Editing an antibody against a molybdopterin synthase sulfur carrier

The target is the sulfur carrier subunit of a bacterial molybdopterin synthase. The binder, an antibody Fv, sits against a face of its strands, the neighboring loops and its C-terminal tail, which ends in two glycines.

Target sequence: MTTATATIRVRLFARYAELVGRAEAAVSVSLPATVDDVVRRLRDEFPGARELPERPLAAVNLRQVKLDTRVKDGDEVALLPPIAGG

Starting Fv: VH: EVQLVESGAEVKKPGASVKVSCKASGYTSDFNYMHWVRQAPGQRLEWMGWINPNFGDTKYSQKFQDRVTITRDTSASTAYMELSSLRSEDTAIYYCARIEMILYRVYGRPHLKIKSYWGQGTLVTVSS VL: QSALTQPASVSGSPGQSITISCTGTSSDFGGSSSVSWFQQHPGKAPKLMLYDNSKRQSGVSSRFSGSKSGNTASLTISGLQAEDEADYYCSSADDDYAYVFGGGTKLTVL

Predicted structure:
Amino acid sequence: MTTATATIRVRLFARYAELVGRAEAAVSVSLPATVDDVVRRLRDEFPGARELPERPLAAVNLRQVKLDTRVKDGDEVALLPPIAGG
Amino acid sequence: EVQLVESGAEVKKPGASVKVSCKASGYTSDFNYMHWVRQAPGQRLEWMGWINPNFGDTKYSQKFQDRVTITRDTSASTAYMELSSLRSEDTAIYYCARIEMILYRVYGRPHLKIKSYWGQGTLVTVSS
Amino acid sequence: QSALTQPASVSGSPGQSITISCTGTSSDFGGSSSVSWFQQHPGKAPKLMLYDNSKRQSGVSSRFSGSKSGNTASLTISGLQAEDEADYYCSSADDDYAYVFGGGTKLTVL
């Protein structure tokens, strides 16, 4: 039985990078998968990622998305902490 | 550069509602939020809420959540803030502020920068 | 509604350095929160000076610097100039992206 998997690059900024201990990570997810699945996998693999909030801001390939957005192999997911600009 | 132009000043009676508009023009990013912030005369800034104009989702301050509604018209590049059940203490300048999050790469590594744009402010006066 | 705590006023002479503090609770500054600083001259809209605790907005002088340690953020203005006389607000966001401003600090340049 062939189950498709994707390798997702995760980029972390500011306090999120501090919590996870790195600015970049790669995680594998079984397709079909969403950004939320990528965040869950990150929490499973990196202990500090469990301190990330439940609903972080996310981008896929530099464009903002909701957490239920589908990902594909080779996508880059960025997680952005709240930044008070307004 | 983004420019934000708000609607004109308003005079309202207690109990009425007001709806302030904020039209954005110029280049904008896909990753942005429109905030509403008010300032009563001589007082501090108060955050009221934001809308993501692309998705339409909102977040409201607990203080205002029962009386404020933030909406947008994507075809007009305009956001709106409506405040109901006005009282004299709602007399203030109401600002819209657009926050753009810009993701970019330097030597392959992603970086984040913020651009912040403010409207000129809309005076709302509530008096009997 | 809780606001971040700032001193009501600070003053300094031209050429000096001054620091404006911004203190919140653990829930204001815990986890992933970051602090921004706004300058507001009379009759004008606020202008973002710093974000993410210490990053300067494009076009902002390097005389403006920021830091955050524990539950206190600081804005430092070195080489004080007359045009720095303004109100300064800190702001932060919580993990649910709700925002709050500090009470504001009036900077007087004597």

Nothing here is measured in a laboratory: structures and effects alike are computed predictions. Binder residues carry H: (heavy) or L: (light), target residues have no prefix, and numbering is sequential along each chain. Each step edits the parent sequence, the best design so far, and only improvements are carried forward.

1. Leucine in place of H:Tyr33, with tryptophan in place of L:Tyr97, leaves predicted affinity about level. The tryptophan adds contact with Pro81 but gives up hydrogen bonds to the Leu57 and Leu80 backbone, while the leucine loses hold of Leu57 and Gln64. Gains and losses may cancel.

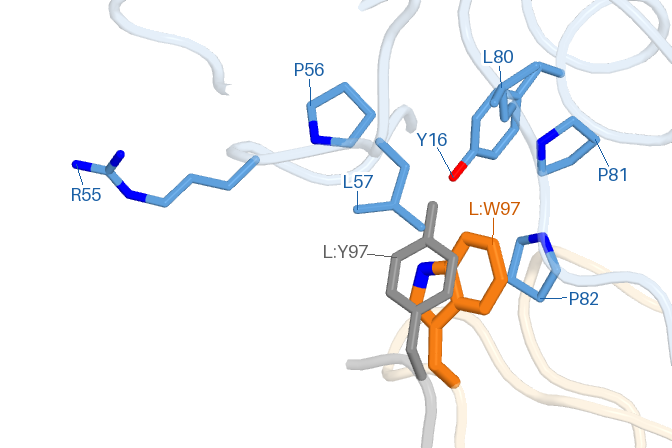
Tryptophan (orange) in place of L:Tyr97 (gray), with target residues including Leu57, Pro81 and Pro82 in blue. Dashes in these pictures mark polar contacts in a single prediction; the description keeps to bonds found in a majority of the models.

2. Tyrosine in place of H:Arg105 and phenylalanine in place of H:Leu112 are together predicted to improve binding, and both are kept. The arginine pairs with Glu76 but lies near the positive Arg9 and Arg11. Tyrosine hydrogen-bonds to Glu76 and rests against Arg11 and Leu62, plausibly easing repulsion. The phenylalanine retains only Ile83 of leucine's three partners. Neither edit can be credited alone.

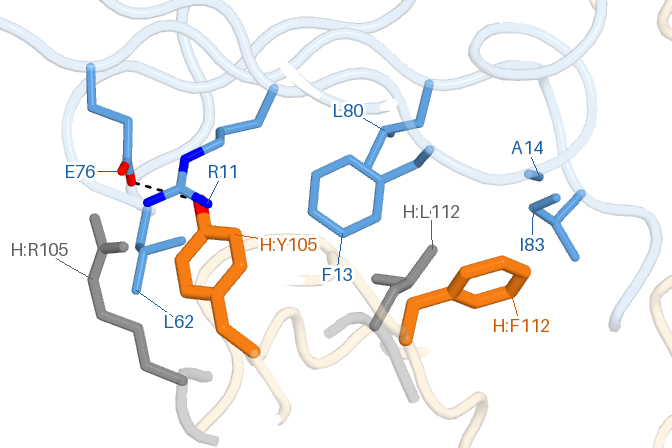
Tyrosine in place of H:Arg105 and phenylalanine in place of H:Leu112, with Arg11, Glu76 and Ile83.

3. Lysine in place of L:Tyr99 is predicted to be harmful. The position's hydrogen bond moves from the backbone of Ile83 to that of Gly86, while H:Tyr33 and H:Asn52 both lose their bonds to Gln64. The cost may lie in that wider shift.

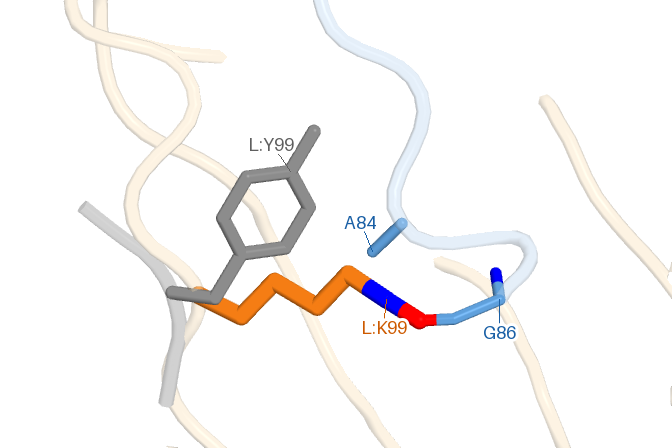
Lysine in place of L:Tyr99 near Ala84 and Gly86, with the old binder overlaid on the new pose.

4. Tryptophan in place of L:Ala93 is strongly disfavored by the calculation. The alanine only grazes Pro82 and Ala84, and the variant cannot be placed reliably on the target. There is probably no room for so large a ring.

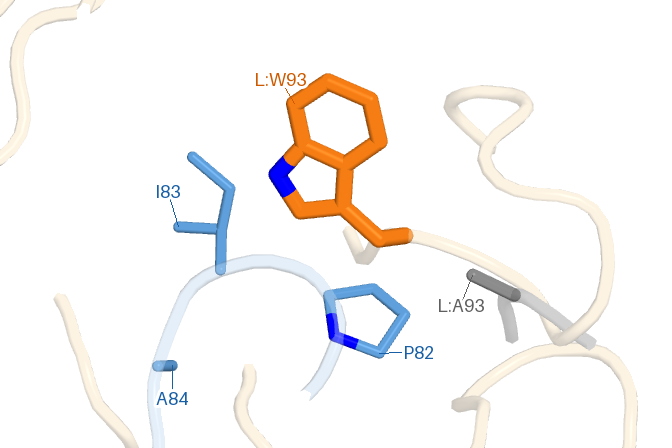
Tryptophan in place of L:Ala93, with Pro82, Ile83 and Ala84.

5. With methionine in place of H:Pro110, predicted affinity rises, and the edit joins the parent sequence. Proline touches Phe13 and Ala23, whereas methionine spans Arg11, Phe13, Leu62, Glu76 and Ala78, and its backbone hydrogen-bonds to Arg11. A long, flexible side chain seems to suit this strand face.

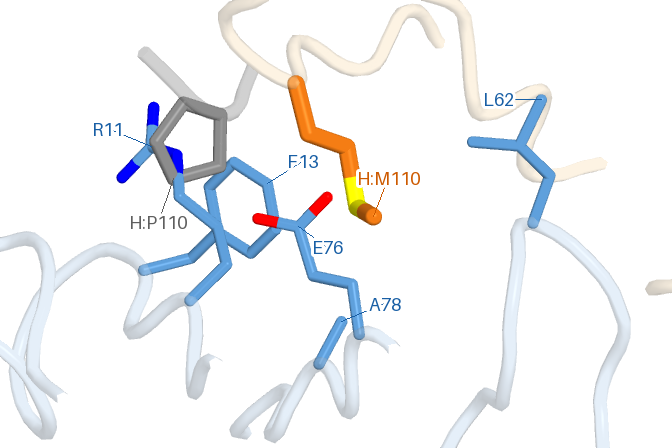
Methionine in place of H:Pro110 near Arg11, Phe13 and Leu62, with the old binder overlaid on the new pose.

6. Isoleucine in place of H:Phe31, with leucine in place of H:Phe112, is predicted to be helpful, and both carry forward. Isoleucine keeps the contacts with Gln64 and Leu80. The restored leucine touches Phe13 but not Ile83, and H:Leu103 gains Leu80. Smaller side chains may settle more easily, though the contacts give no clear explanation.

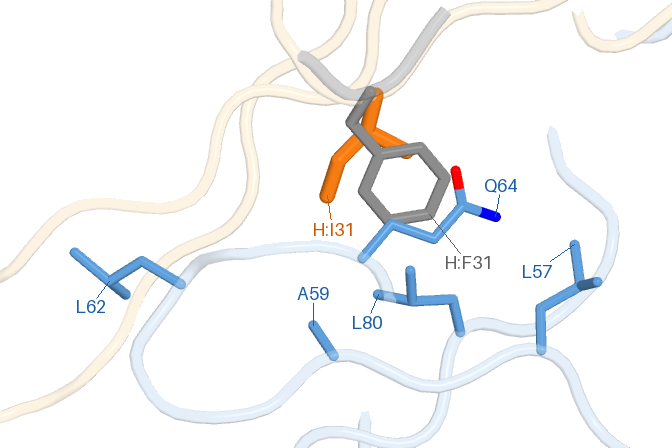
Isoleucine in place of H:Phe31, with Leu57, Gln64 and Leu80.

7. Arginine in place of L:Tyr99 is predicted to be harmless, without gain. Tyrosine lies against Ala84 and Gly85; arginine covers both terminal glycines and hydrogen-bonds to the Gly85 backbone. Positive charge alone therefore seems not to explain lysine's result.

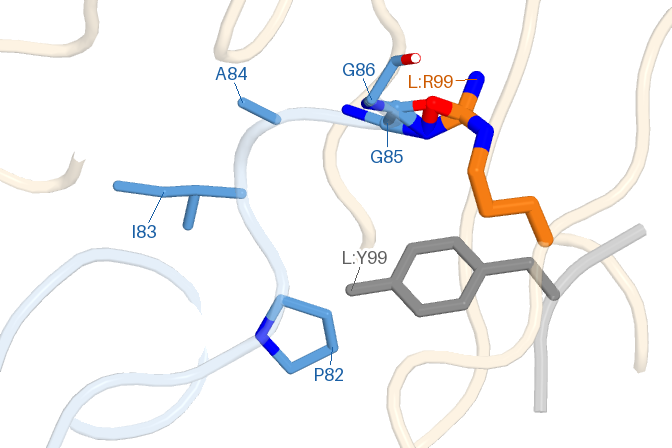
Arginine in place of L:Tyr99, with Ala84, Gly85 and Gly86.

8. Arginine in place of H:Tyr105 and proline in place of H:Met110, both starting residues, are together predicted to impair binding. Arginine forms salt bridges with Glu24 and Glu76 but again approaches Arg11. Proline gives up Leu62, Glu76, Ala78 and the backbone bond to Arg11. The salt bridges apparently cannot repay these costs.

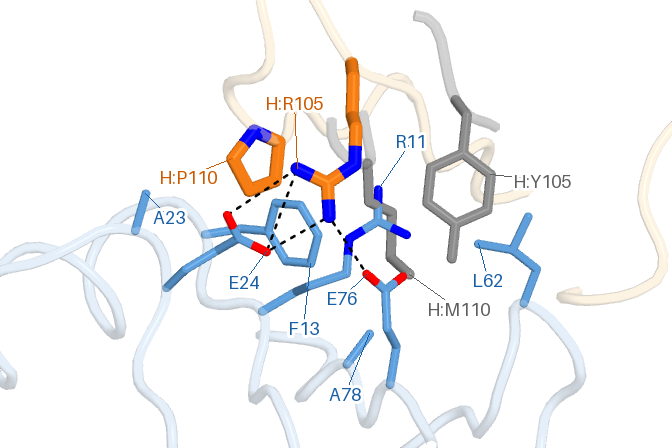
Arginine in place of H:Tyr105 and proline in place of H:Met110, with Arg11, Glu24 and Glu76.

9. With serine in place of H:Ile31 and arginine in place of H:Tyr105, predicted affinity falls. Serine loses the nonpolar contact with Leu80, and arginine pairs with Glu76 at the price of nearing Arg9. Either edit could be responsible.

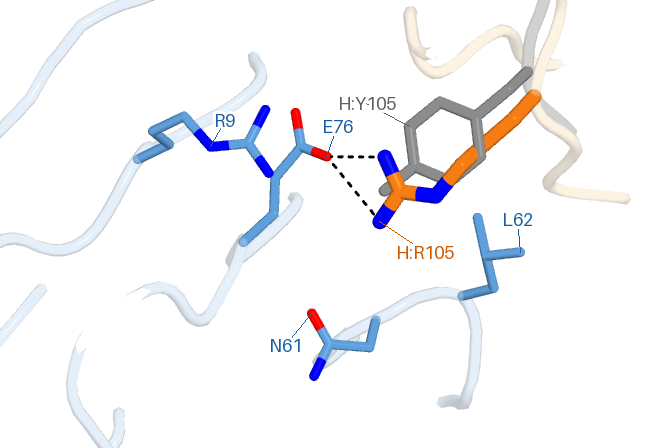
Arginine in place of H:Tyr105, with Arg9, Leu62 and Glu76.

10. Tyrosine in place of H:His35, with serine in place of L:Gly31, makes little predicted difference. Tyrosine covers Gly85 and Gly86 as histidine does. Serine adds a hydrogen bond to the Glu51 backbone, with no evident net benefit.

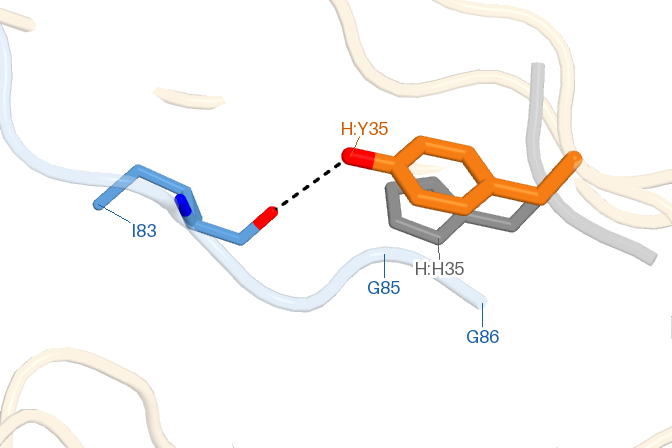
Tyrosine in place of H:His35, with Ile83, Gly85 and Gly86.

11. Asparagine in place of L:Ser32 is neutral in the calculation. A glancing contact with Arg15 becomes firmer, while elsewhere H:Leu112 gains Leu80 and H:Ile31 loses it. This position seems to contribute little.

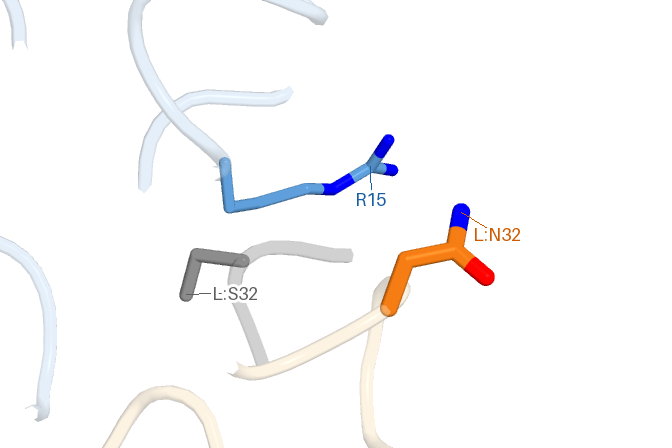
Asparagine in place of L:Ser32 near Arg15, with the old binder overlaid on the new pose.

12. With threonine in place of H:Asn52 and tyrosine in place of H:Met110, the Fv is predicted to bind far worse. Threonine drops the hydrogen bond to Gln64, as does H:Tyr33. The new tyrosine bonds to Glu76 but loses Ala78 and the backbone bond to Arg11. The cause may be the looser hold on Gln64, the rigid ring, or both.

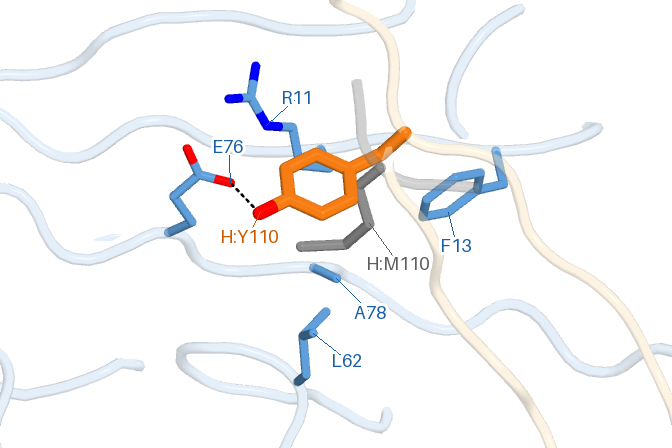
Tyrosine in place of H:Met110, with Arg11, Glu76 and Ala78.

13. Phenylalanine in place of H:Leu103, with methionine in place of L:Asp52, is disfavored by the calculation. Both keep their old partners, with phenylalanine adding Ala59 and Ala78 and methionine adding Pro81 and Ile83. The contacts do not explain the decline, a reminder that touching more need not mean fitting better.

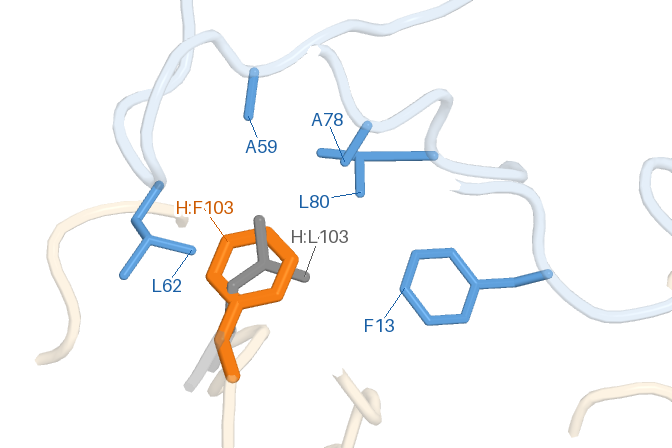
Phenylalanine in place of H:Leu103, with Phe13, Ala59, Leu62 and Ala78.

14. Phenylalanine in place of H:His35 leaves predicted binding essentially unchanged. Like histidine and tyrosine, it rests on Gly85 and Gly86, suggesting that a flat ring serves here with or without polar groups.

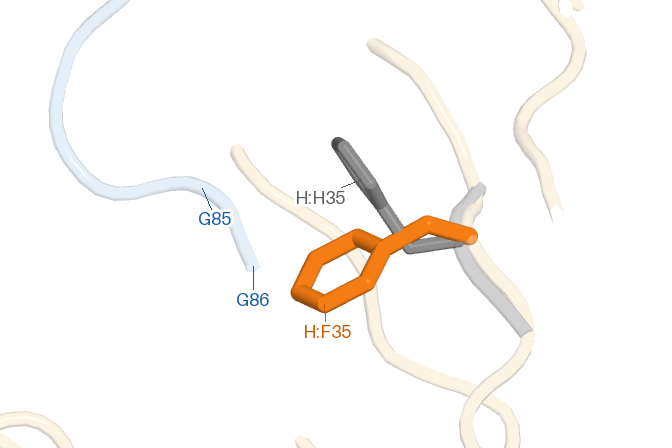
Phenylalanine in place of H:His35, with Gly85 and Gly86.

15. Threonine in place of H:Ile114 and asparagine in place of L:Ser33 are together predicted to be harmless, but no better. Threonine preserves the contact with Ile83, and asparagine meets Arg15 more fully than serine does. Both positions appear to tolerate modest change.

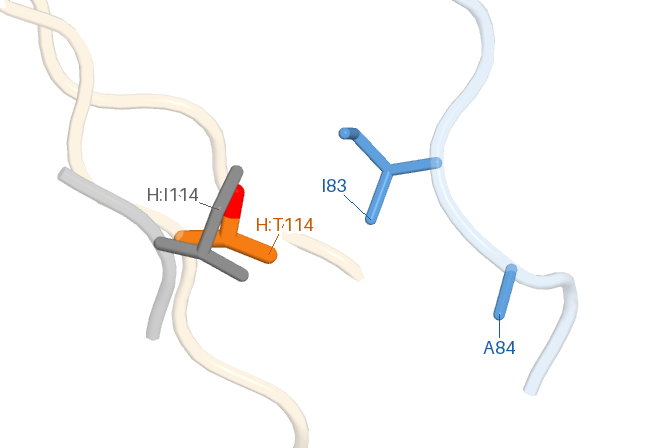
Threonine in place of H:Ile114, with Ile83 and Ala84.

16. Tryptophan in place of L:Tyr97, this time alone, is predicted to improve binding and is kept. Hydrogen bonds to Tyr16 and the Leu57 and Leu80 backbone disappear, but the larger ring covers Pro81 as well as Leu57 and Pro82. Broad nonpolar contact probably suits these prolines. In step 1, the accompanying edit or the different parent sequence may have masked the benefit.

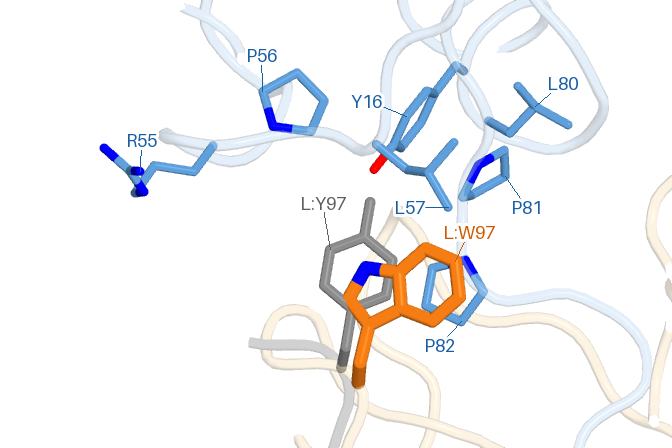
Tryptophan in place of L:Tyr97, with Tyr16, Leu57, Pro81 and Pro82.

17. With proline in place of H:Leu103, predicted affinity falls sharply. Leucine bridges Phe13, Leu62 and Leu80, while proline reaches only Leu62. It likely leaves this hydrophobic patch underfilled and may also distort the binder's loop.

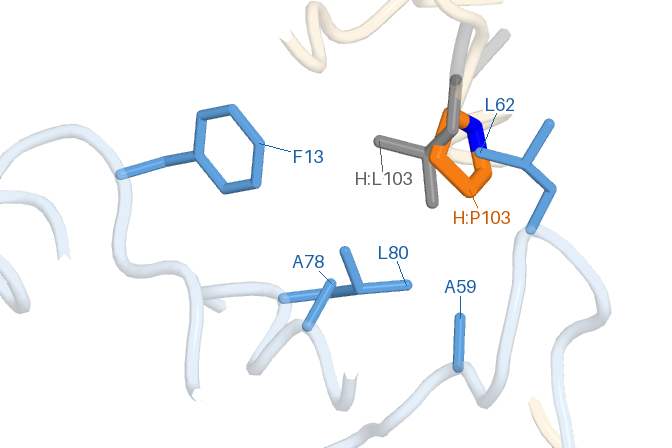
Proline in place of H:Leu103, with Phe13, Leu62 and Leu80.

18. Isoleucine in place of H:Leu112 is predicted to bind about equally well, so leucine stays. The side chain keeps Phe13 and trades Leu80 for Ile83, apparently an even exchange.

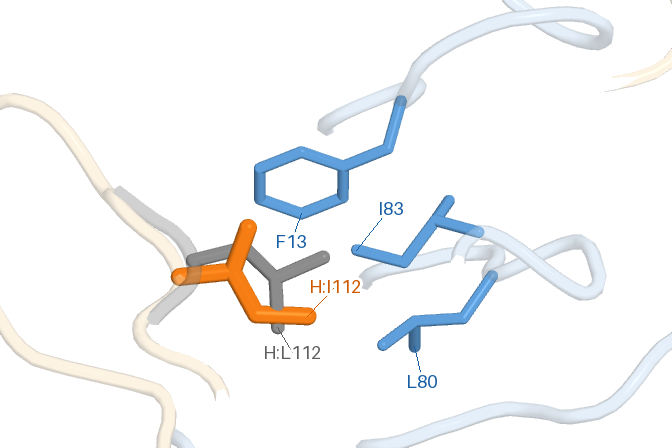
Isoleucine in place of H:Leu112, with Phe13, Leu80 and Ile83.

The best design comes from step 16 and differs from the start by H:Ile31, H:Tyr105, H:Met110 and L:Trp97. Its interface is modelled with confidence, and it is predicted to bind far better than the starting Fv.

Final Fv: VH: EVQLVESGAEVKKPGASVKVSCKASGYTSDINYMHWVRQAPGQRLEWMGWINPNFGDTKYSQKFQDRVTITRDTSASTAYMELSSLRSEDTAIYYCARIEMILYYVYGRMHLKIKSYWGQGTLVTVSS VL: QSALTQPASVSGSPGQSITISCTGTSSDFGGSSSVSWFQQHPGKAPKLMLYDNSKRQSGVSSRFSGSKSGNTASLTISGLQAEDEADYYCSSADDDWAYVFGGGTKLTVL

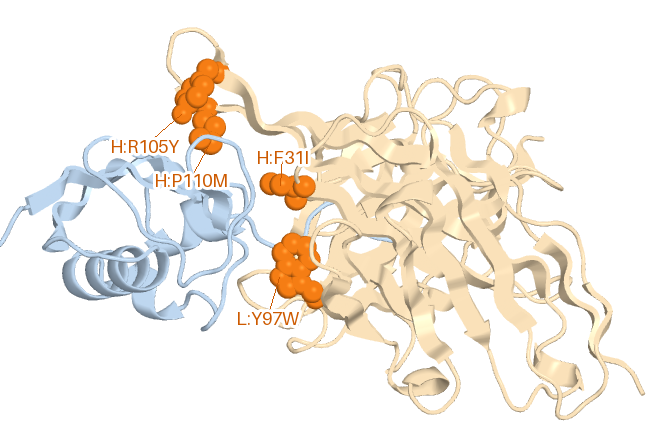
The whole final complex, with the target pale blue, the binder pale orange and side chains that differ from the start as orange spheres.

On the strand face around Phe13, the predictions favor flexible nonpolar side chains: methionine at H:110, leucine at H:103, and leucine or isoleucine at H:112. Beside Glu76, where the target's own arginines stand close, they favor designs with neutral tyrosine over arginine at H:105, although that edit is never tested alone.

Around Leu57 and the two prolines, they favor tryptophan at L:97. Near Gln64, the best design uses isoleucine at H:31 and a hydrogen-bonding asparagine at H:52, both judged only through paired edits. Along the tail, the predictions accept several rings at H:35 and favor keeping L:93 small.

The single edits to avoid are proline at H:103, tryptophan at L:93 and, less severely, lysine at L:99. Aromatic rings at H:103 and H:110 are also suspect, since each appears only in a disfavored pair.